The target is a putative membrane protein from Microvirga: MTDRSLRLGRISLAACLALLAASAQALGQSHPMTLRMACAQARALVATQGAIVLSTSPFTYDRYVGAYGYCALGEIATPAWVPTADVAECPVGYRCLGRNVPSRN

The starting antibody Fv, numbered sequentially along each chain, is: VH: EVQLVQSGAEVKKPGASVKVSCKASGYTFTDYEMHWVRQAPGQGLEWIGYIFPKNGKTTYRRKFQGRVTMTADTSTSTVYMELSSLRSEDTAVYYCARLLFFKGLDPDDYWGQGTLVTVSS VL: DVQVTQSPSSLSASVGDRVTITCRSSQSLQYSLGFYLLSWYLHKPGKAPQLLIYEGSNRASGVPDRFSGSGSGTDFTLTISSLQPEDFATYYCQQYYTPPWTFGQGTKVEIK

Computed backbone of the complex, before any changes:
């Protein structure tokens, strides 16, 4: 019973180190940049992730989905493309837009 | 090795309901929409709707809205399509199919063997 | 709803013939430049439909080179360059641009 503080101290330090490592990995993970991918890679990425945020330029990003089910109720899956290293208008899936929001294809 | 195995043929009377099952194997069931398509005798293919098993979201063709219910059981990797208030024009072969809305990784379709539903008085 | 209409409804042909089937959509099916959300299916009695062409012009796995899809926007064509005995079937175009997904009425290719 008297050793509880030392065990909590050791566990807390290990947990902090693990959290710092996970945070560092998360901070090193910006949105995947489509301009650094082949179109085939970008298409595969959306298909395997189902829903993913992609950077389409240094300053722009959006969420792309591979199936209608990833859109919220009241949203419409609208065909969308991204620029890639080899294809200017690479079809990667869809964006989820509200019924009255114009598509940005 | 994707396989979709449907339940057997059904004979129903007008006004009844039918529930067709489609058991999936060989892929991650919750990652893909499951579609239903039918063909009445002498007619073309008709899309009925789909279900997304991950969250149960459905979309039905307007003519079936109110009569069709699609459900998914993720523990058995099985989709069900129930059609109520049956009429003679609902006599058809009903197919489940894994049809990709977006053909990114795997462009191929996978279809069940079909289930004949006969509606006769 | 997006409608797709096929022509002809049926045709008679011999083995070795070039066959052309057209499909017209009530709105553009363009996904992006060069990519269209239109598929072609082959369907034989007692069998499930078989995907032949997706995205307007891409052949599905295992589909022979004699099958080709072309067209853009609203007008699409399936061509069979040299008809084989196994190609006598009903062919459907299908749009998957937006729900409800719709099929053409079908084109029955019969042996002459």
């Amino acid at each position: 019973m008297t050793d509880r503080s030392l065990r909590l101290g050791r566990i807390s330090l290990a947990a902090c180190l693990a959290l710092l490592a996970a945070s560092a990995q998360a901070l090193g993970q910006s949105h995947p940049m489509t301009l650094r991918m082949a179109c085939a890679q970008a298409r595969a990425l959306v298909a395997t992730q189902g829903a993913i945020v992609l950077s389409t330029s240094p300053f722009t990003y959006d969420r792309y989905v591979g199936a209608y089910g990833y859109c919220a109720l009241g949203e419409i899956a609208t065909p969308a493309w991204v620029p890639t290293a080899d294809v200017a208008e690479c079809p990667v899936g869809y964006r989820c837009l509200g019924r009255n929001v114009p598509s940005r294809n | 090795e994707v396989q979709l195995v449907q339940s057997g043929a059904e004979v129903k009377k007008p006004g009844a309901s039918v529930k067709v099952s489609c058991k999936a194997s060989g892929y991650t069931f919750t990652d893909y929409e499951m579609h239903w398509v039918r063909q009445a005798p002498g007619q073309g293919l008709e899309w009925i709707g789909y279900i997304f098993p991950k969250n149960g979201k459905t979309t039905y063709r307007r003519k079936f809205q109110g009569r069709v219910t699609m459900t998914a059981d993720t523990s058995t990797s099985t989709v069900y399509m129930e059609l109520s208030s049956l009429r003679s024009e609902d006599t058809a072969v009903y197919y489940c199919a894994r049809l990709l809305f977006f053909k990114g990784l795997d462009p191929d379709d996978y279809w069940g063997q079909g289930t004949l539903v006969t509606v006769s008085s | 709803d997006v409608q797709v209409t096929q022509s002809p409804s049926s045709l008679s042909a011999s083995v070795g013939d070039r066959v052309t089937i057209t499909c017209r959509s009530s709105q553009s099916l363009q996904y992006s430049l060069g990519f269209y959300l239109l598929s072609w299916y082959l369907h034989k009695p007692g069998k499930a439909p078989q995907l032949l062409i997706y995205e307007g012009s891409n052949r599905a796995s295992g589909v022979p080179d004699r099958f080709s899809g072309s067209g853009s926007g609203t007008d699409f064509t399936l061509t069979i360059s040299s008809l084989q005995p196994e190609d006598f079937a009903t062919y459907y175009c299908q749009q998957y641009y937006t729900p409800p997904w719709t099929f053409g009425q079908g084109t029955k290719v019969e042996i002459k």

Every binding outcome here is judged by computation from predicted structures, and neither is measured.

What happens with heavy Phe52→Asn in CDR-H2 and light Ser32→His in CDR-L1?

The pair is predicted to impair binding severely, so the starting design remains the parent. Heavy Phe52 lies against target Gly69 and Tyr70, while light Ser32 touches target Trp81 and hydrogen-bonds to the Glu89 backbone. The candidate cannot be placed reliably, so lost aromatic packing and crowding by histidine are only possible causes.

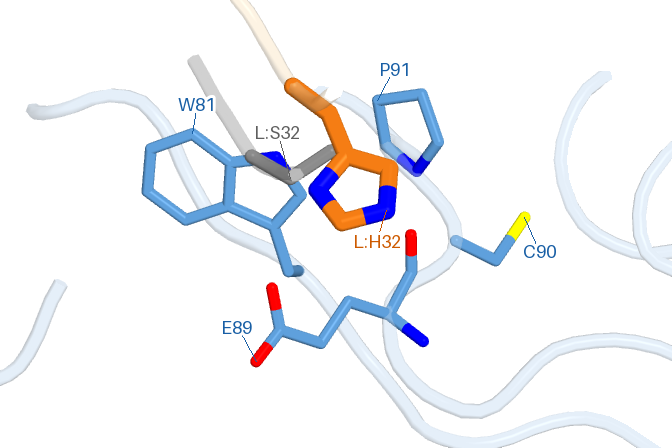
Light Ser32→His is shown with the old side chain gray, the new one orange, and target Trp81, Glu89, Cys90 and Pro91 blue. Only one of the repeated predictions is pictured each time, with dashes for its possible hydrogen bonds; the discussion ignores those that don't recur across predictions.

How do heavy Leu105→Ile in CDR-H3 and light Tyr97→His in CDR-L3 fare?

They are expected to reduce affinity and are dropped. In the parent, heavy Leu105 meets Ala44 and Thr48 on a target helix, and light Tyr97 rests on target Pro79. Altered branching or a smaller, more polar ring may fit less well, but the new contacts are uncertain.

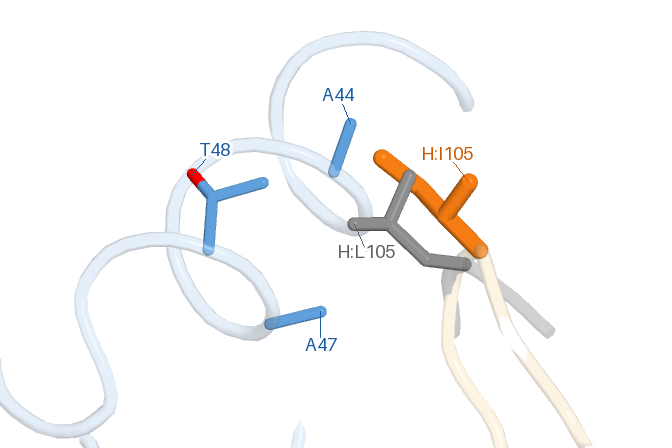
Heavy Leu105→Ile appears beside target Ala44, Ala47 and Thr48.

What follows from heavy Phe101→Tyr in CDR-H3 with light Tyr31→Leu and Phe35→Tyr in CDR-L1?

The result is a predicted loss, and the parent stays. Heavy Phe101 contacts target Tyr68 and Tyr94, light Phe35 contacts target Pro91, and light Tyr31 spans target Pro79, Ala80, Pro91 and Gly93. The replacements add two hydroxyls at packing sites and remove a ring, but no dependable model shows which matters.

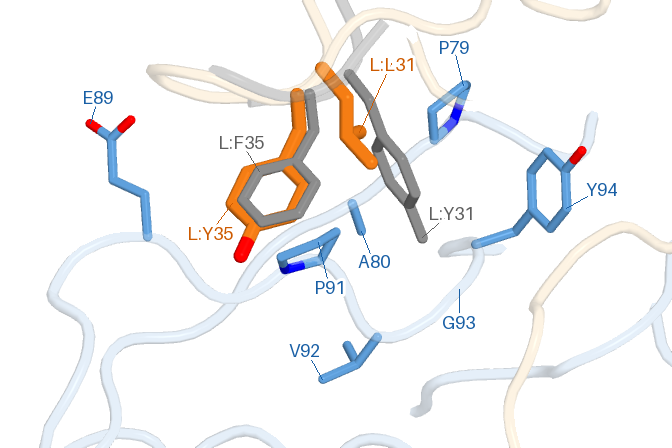
Light Tyr31→Leu and Phe35→Tyr are drawn near target Pro79, Ala80, Pro91 and Gly93.

What about heavy Phe102→Pro in CDR-H3, light Tyr31→Ile in CDR-L1 and light Trp101→Ile in CDR-L3?

This candidate is predicted to boost binding and becomes the parent. Heavy Pro102 touches only target Gly93 and Tyr94, giving up phenylalanine's reach to the helix. Light Ile31 still meets target Pro79 and Pro91 but lacks tyrosine's hydrogen bond to the Gly93 backbone.

Light Ile101, however, settles against target Tyr68, which tryptophan only grazes. That tyrosine also gains packing from heavy His35 and a hydrogen bond from the light Tyr96 backbone. Removing the bulky indole may let it seat better, although no single replacement can be credited.

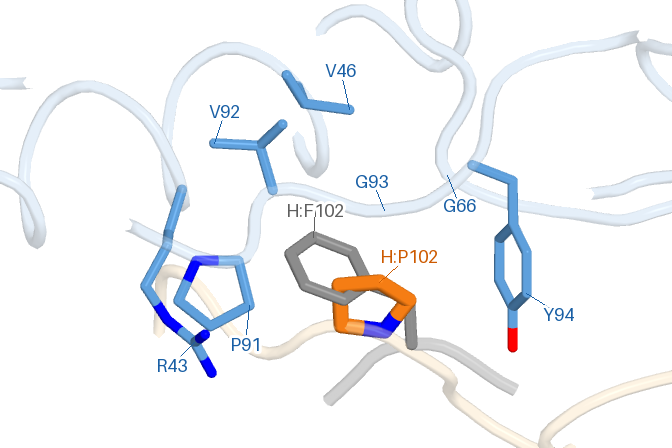
Heavy Phe102→Pro is shown among target Arg43, Val46, Gly93 and Tyr94.

What does light Phe35→Ile in CDR-L1 do alone?

It is predicted to diminish binding, so phenylalanine stays. Isoleucine loses the ring's contact with target Pro91, and light Ser32 lets go of target Glu89. New hydrogen bonds elsewhere, to target Trp81 and Ala77, apparently do not compensate. Aromatic faces pack well against proline, which may explain the preference.

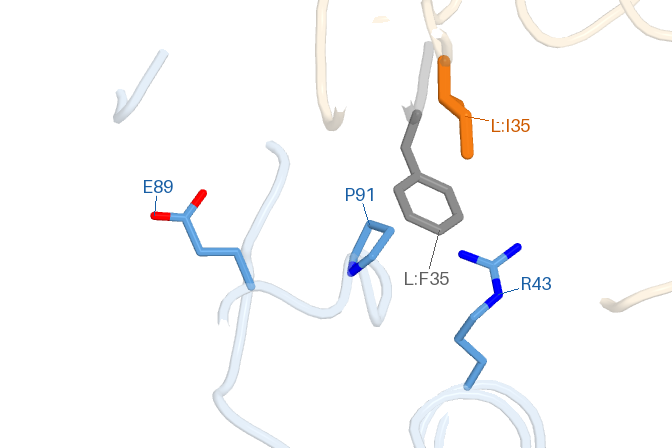
Light Phe35→Ile appears with target Arg43, Glu89 and Pro91.

How does the parent respond to heavy Lys54→Asn in CDR-H2 and light Ser32→Arg in CDR-L1?

A predicted loss follows, and neither is kept. Heavy Asn54 lacks lysine's packing against target Tyr70. Light Arg32 forms a salt bridge with target Glu89 in place of serine's hydrogen bond to that residue's backbone. The added charge pair seems insufficient to offset what the candidate gives up.

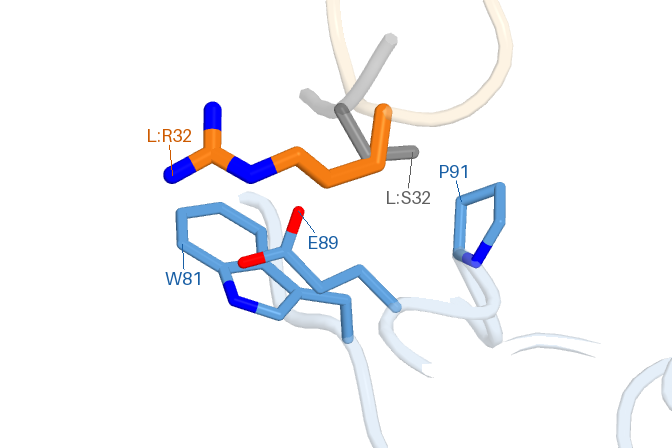
Light Ser32→Arg is drawn beside target Trp81, Glu89 and Pro91.

What comes of heavy Lys54→Ser in CDR-H2 with light Tyr96→Trp in CDR-L3?

Together they are expected to reduce affinity sharply and are discarded. In the parent, the light Tyr96 backbone hydrogen-bonds to target Tyr68 and Tyr94. A larger ring might displace that backbone, and serine may be too short to reach target Tyr70, but the candidate has no trustworthy bound arrangement.

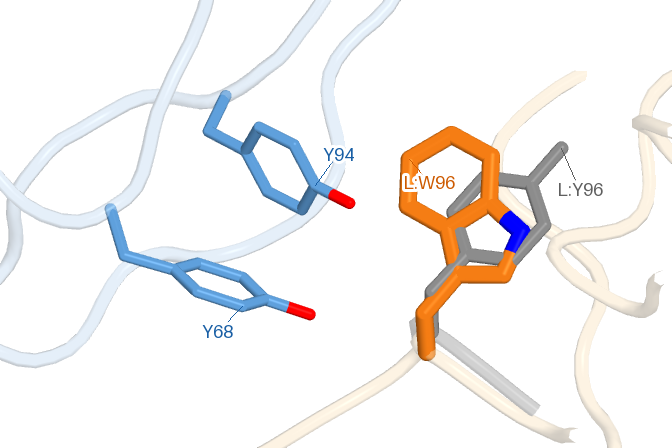
Light Tyr96→Trp is overlaid on the parent's pose near target Tyr68 and Tyr94.

What is the effect of heavy His35→Val in CDR-H1?

This replacement is predicted to impair binding, so histidine remains. The shorter valine loses contact with target Tyr68, and the hydrogen bond from heavy Lys57 to that residue's backbone also disappears. Histidine probably helps hold the target tyrosine where other partners can reach it.

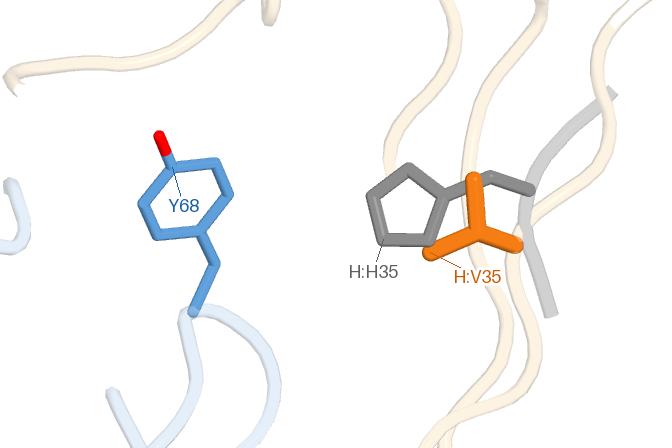
Heavy His35→Val is shown next to target Tyr68.

How do heavy Glu33→Ala in CDR-H1 and heavy Tyr50→His and Lys57→Leu in CDR-H2 compare with the parent?

They bring a large predicted loss and are set aside. Heavy Glu33 and Lys57 between them hydrogen-bond to the target backbone at Tyr68, Gly69 and Cys71, while heavy Tyr50 lies against the same stretch. Alanine and leucine side chains cannot make such bonds, a plausible cause, though the candidate's placement is unresolved.

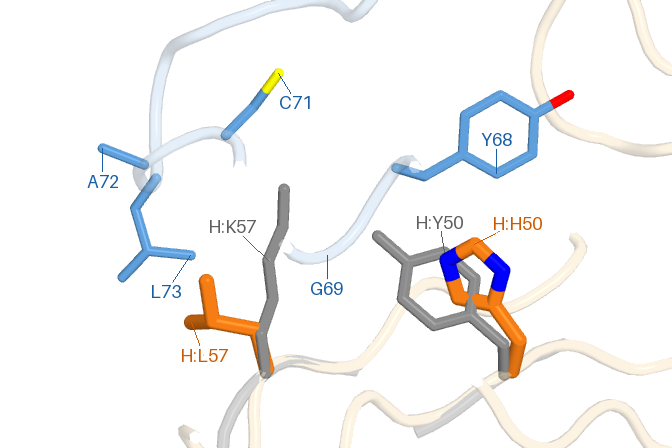
Heavy Lys57→Leu and Tyr50→His are overlaid on the parent's pose near target Tyr68, Gly69 and Cys71.

What happens with heavy Phe101→Ile in CDR-H3?

It is expected to enhance affinity and is carried forward. Phenylalanine contacts target Ala67, Tyr68 and Tyr94, whereas isoleucine makes no consistent target contact in this candidate. The contacts do not explain the result.

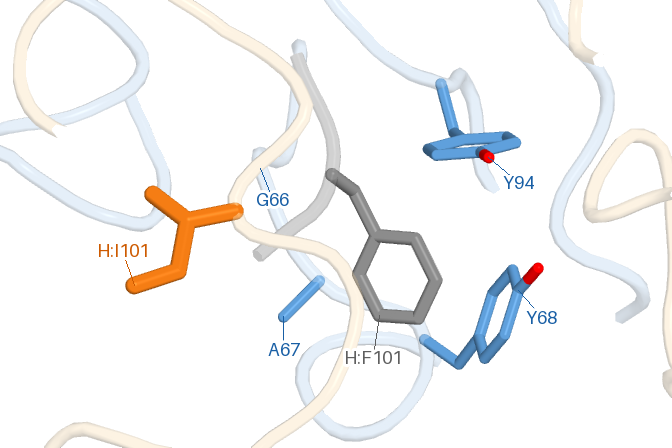
Heavy Phe101→Ile appears with target Gly66, Ala67, Tyr68 and Tyr94.

What follows from heavy Pro102→Phe in CDR-H3 and light Gln30→Arg in CDR-L1?

The pair yields a predicted gain, making this the parent. Heavy Phe102 spans target Arg43, Val46, Ala47, Gly66, Val92 and Gly93, where proline by now only brushes Gly66. On either side, the backbones of heavy Ile101 and Lys103 gain hydrogen bonds to target Tyr94 and Arg43, respectively. Light position 30 goes from no stable contact to grazing target Glu89. Filling the largely nonpolar patch seems the likelier cause, but the replacements are not tested separately.

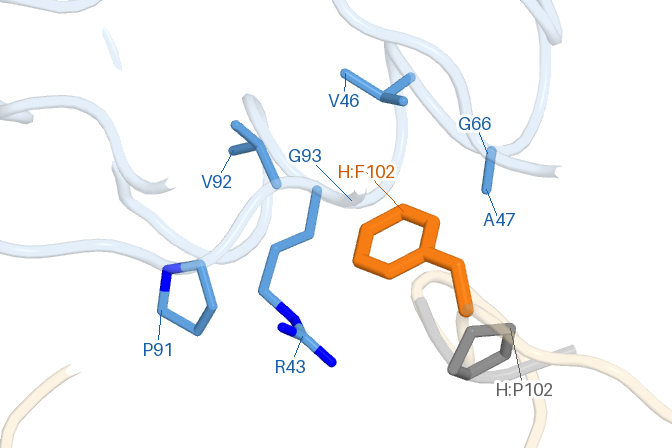
Heavy Pro102→Phe is drawn among target Arg43, Val46, Ala47, Gly66 and Val92.

How does heavy Phe102→Leu fare at that same site?

Leucine is predicted to diminish binding and is not adopted. It retains target Gly66, Val92 and Gly93 but misses Arg43, Val46 and Ala47 on the helix, and heavy Ile101 loses its bond to target Tyr94. Hydrophobicity alone appears insufficient, since neither leucine nor proline matches the aromatic ring's reach.

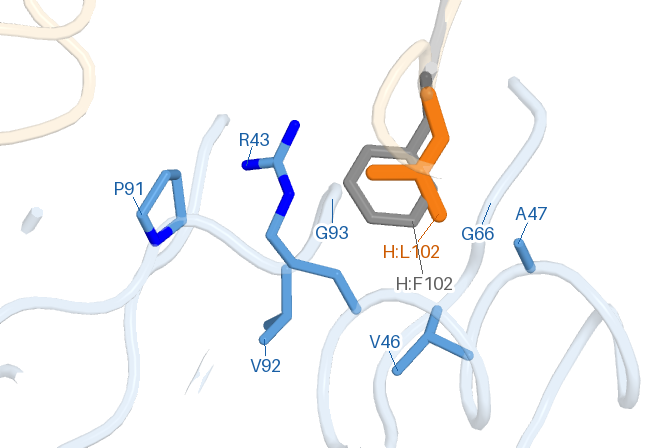
Heavy Phe102→Leu is shown with target Arg43, Val46, Ala47, Val92 and Gly93.

What about heavy Ile101→Gly and Lys103→Tyr, both in CDR-H3?

These are expected to reduce affinity, leaving the parent in place. Heavy Ile101 now lies against target Ala67, Tyr68 and Tyr94, while glycine only skims Tyr94. Heavy Tyr103 trades the backbone bond to target Arg43 for faint contacts. Heavy Phe102 also loses target Arg43 and Val46, suggesting that its neighbors help position it.

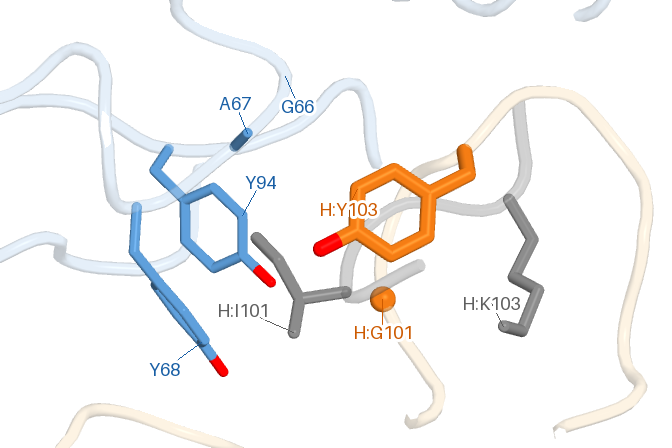
Heavy Ile101→Gly and Lys103→Tyr appear beside target Gly66, Ala67, Tyr68 and Tyr94.

What results from light Leu33→Arg in CDR-L1 with light Tyr96→Met and Ile101→Tyr in CDR-L3?

The predicted loss is large, and all three are dropped. Light Arg33 turns a glancing contact with target Glu89 into a backbone hydrogen bond. However, light Met96 loses the bonds to target Tyr68 and Tyr94, and light Tyr101 scarcely meets either. Heavy Glu33 and His35 also stop packing against target Tyr68. Like tryptophan, tyrosine may be too bulky at light position 101, though its effect is not isolated.

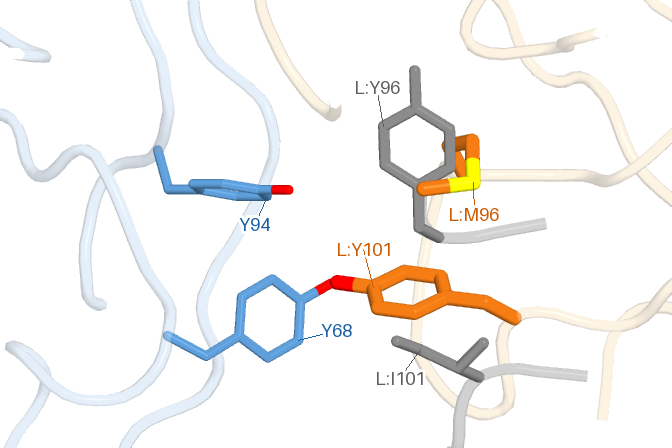
Light Tyr96→Met and Ile101→Tyr are drawn with target Tyr68 and Tyr94.

What do heavy Tyr50→Asn in CDR-H2, light Glu55→Trp in CDR-L2 and light Tyr97→Leu in CDR-L3 do?

They are predicted to impair binding greatly, and the parent stands. Heavy Tyr50 contacts target Tyr68 and Gly69, light Glu55 forms a salt bridge with target Arg43, and light Tyr97 covers target Pro79. Removing two rings and a complementary charge could weaken all three sites, but the modelled complex is too uncertain to tell.

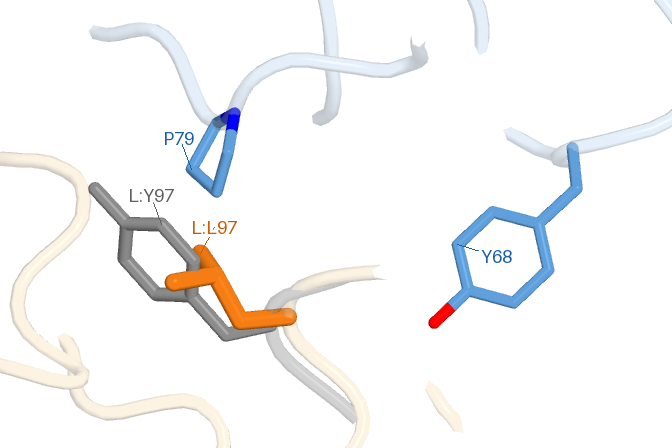
Light Tyr97→Leu is overlaid on the parent's pose near target Tyr68 and Pro79.

The best design overall, a large predicted gain over the start, carries heavy Phe101→Ile and light Gln30→Arg, Tyr31→Ile and Trp101→Ile: VH: EVQLVQSGAEVKKPGASVKVSCKASGYTFTDYEMHWVRQAPGQGLEWIGYIFPKNGKTTYRRKFQGRVTMTADTSTSTVYMELSSLRSEDTAVYYCARLLIFKGLDPDDYWGQGTLVTVSS VL: DVQVTQSPSSLSASVGDRVTITCRSSQSLRISLGFYLLSWYLHKPGKAPQLLIYEGSNRASGVPDRFSGSGSGTDFTLTISSLQPEDFATYYCQQYYTPPITFGQGTKVEIK

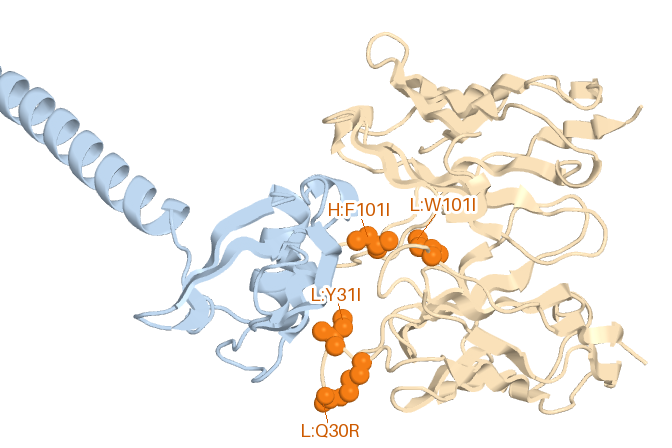
The final complex shows the target in pale blue and the binder in pale orange, with side chains that differ from the start as orange spheres.

The predictions favor a binder that surrounds target Tyr68 with rings at heavy His35 and Tyr50, a compact nonpolar side chain at light Ile101, and the backbone of light Tyr96. Polar heavy Glu33, Asn55 and Lys57 hydrogen-bond to the nearby target backbone, while heavy Phe52 and Lys54 lie against target Tyr70.

They also favor phenylalanine at heavy position 102, bridging the target's helix and strand, with isoleucine at heavy 101. Target Pro79 and Pro91 suit the hydrophobic surfaces of light Ile31, Phe35 and Tyr97, and target Arg43 pairs with acidic light Glu55.

The clearest things to avoid are aliphatic replacements for heavy His35, heavy Phe102 and light Phe35. Combined replacements also caution, less directly, against crowding target Tyr68, removing the partners of the target backbone, or placing glycine at heavy position 101.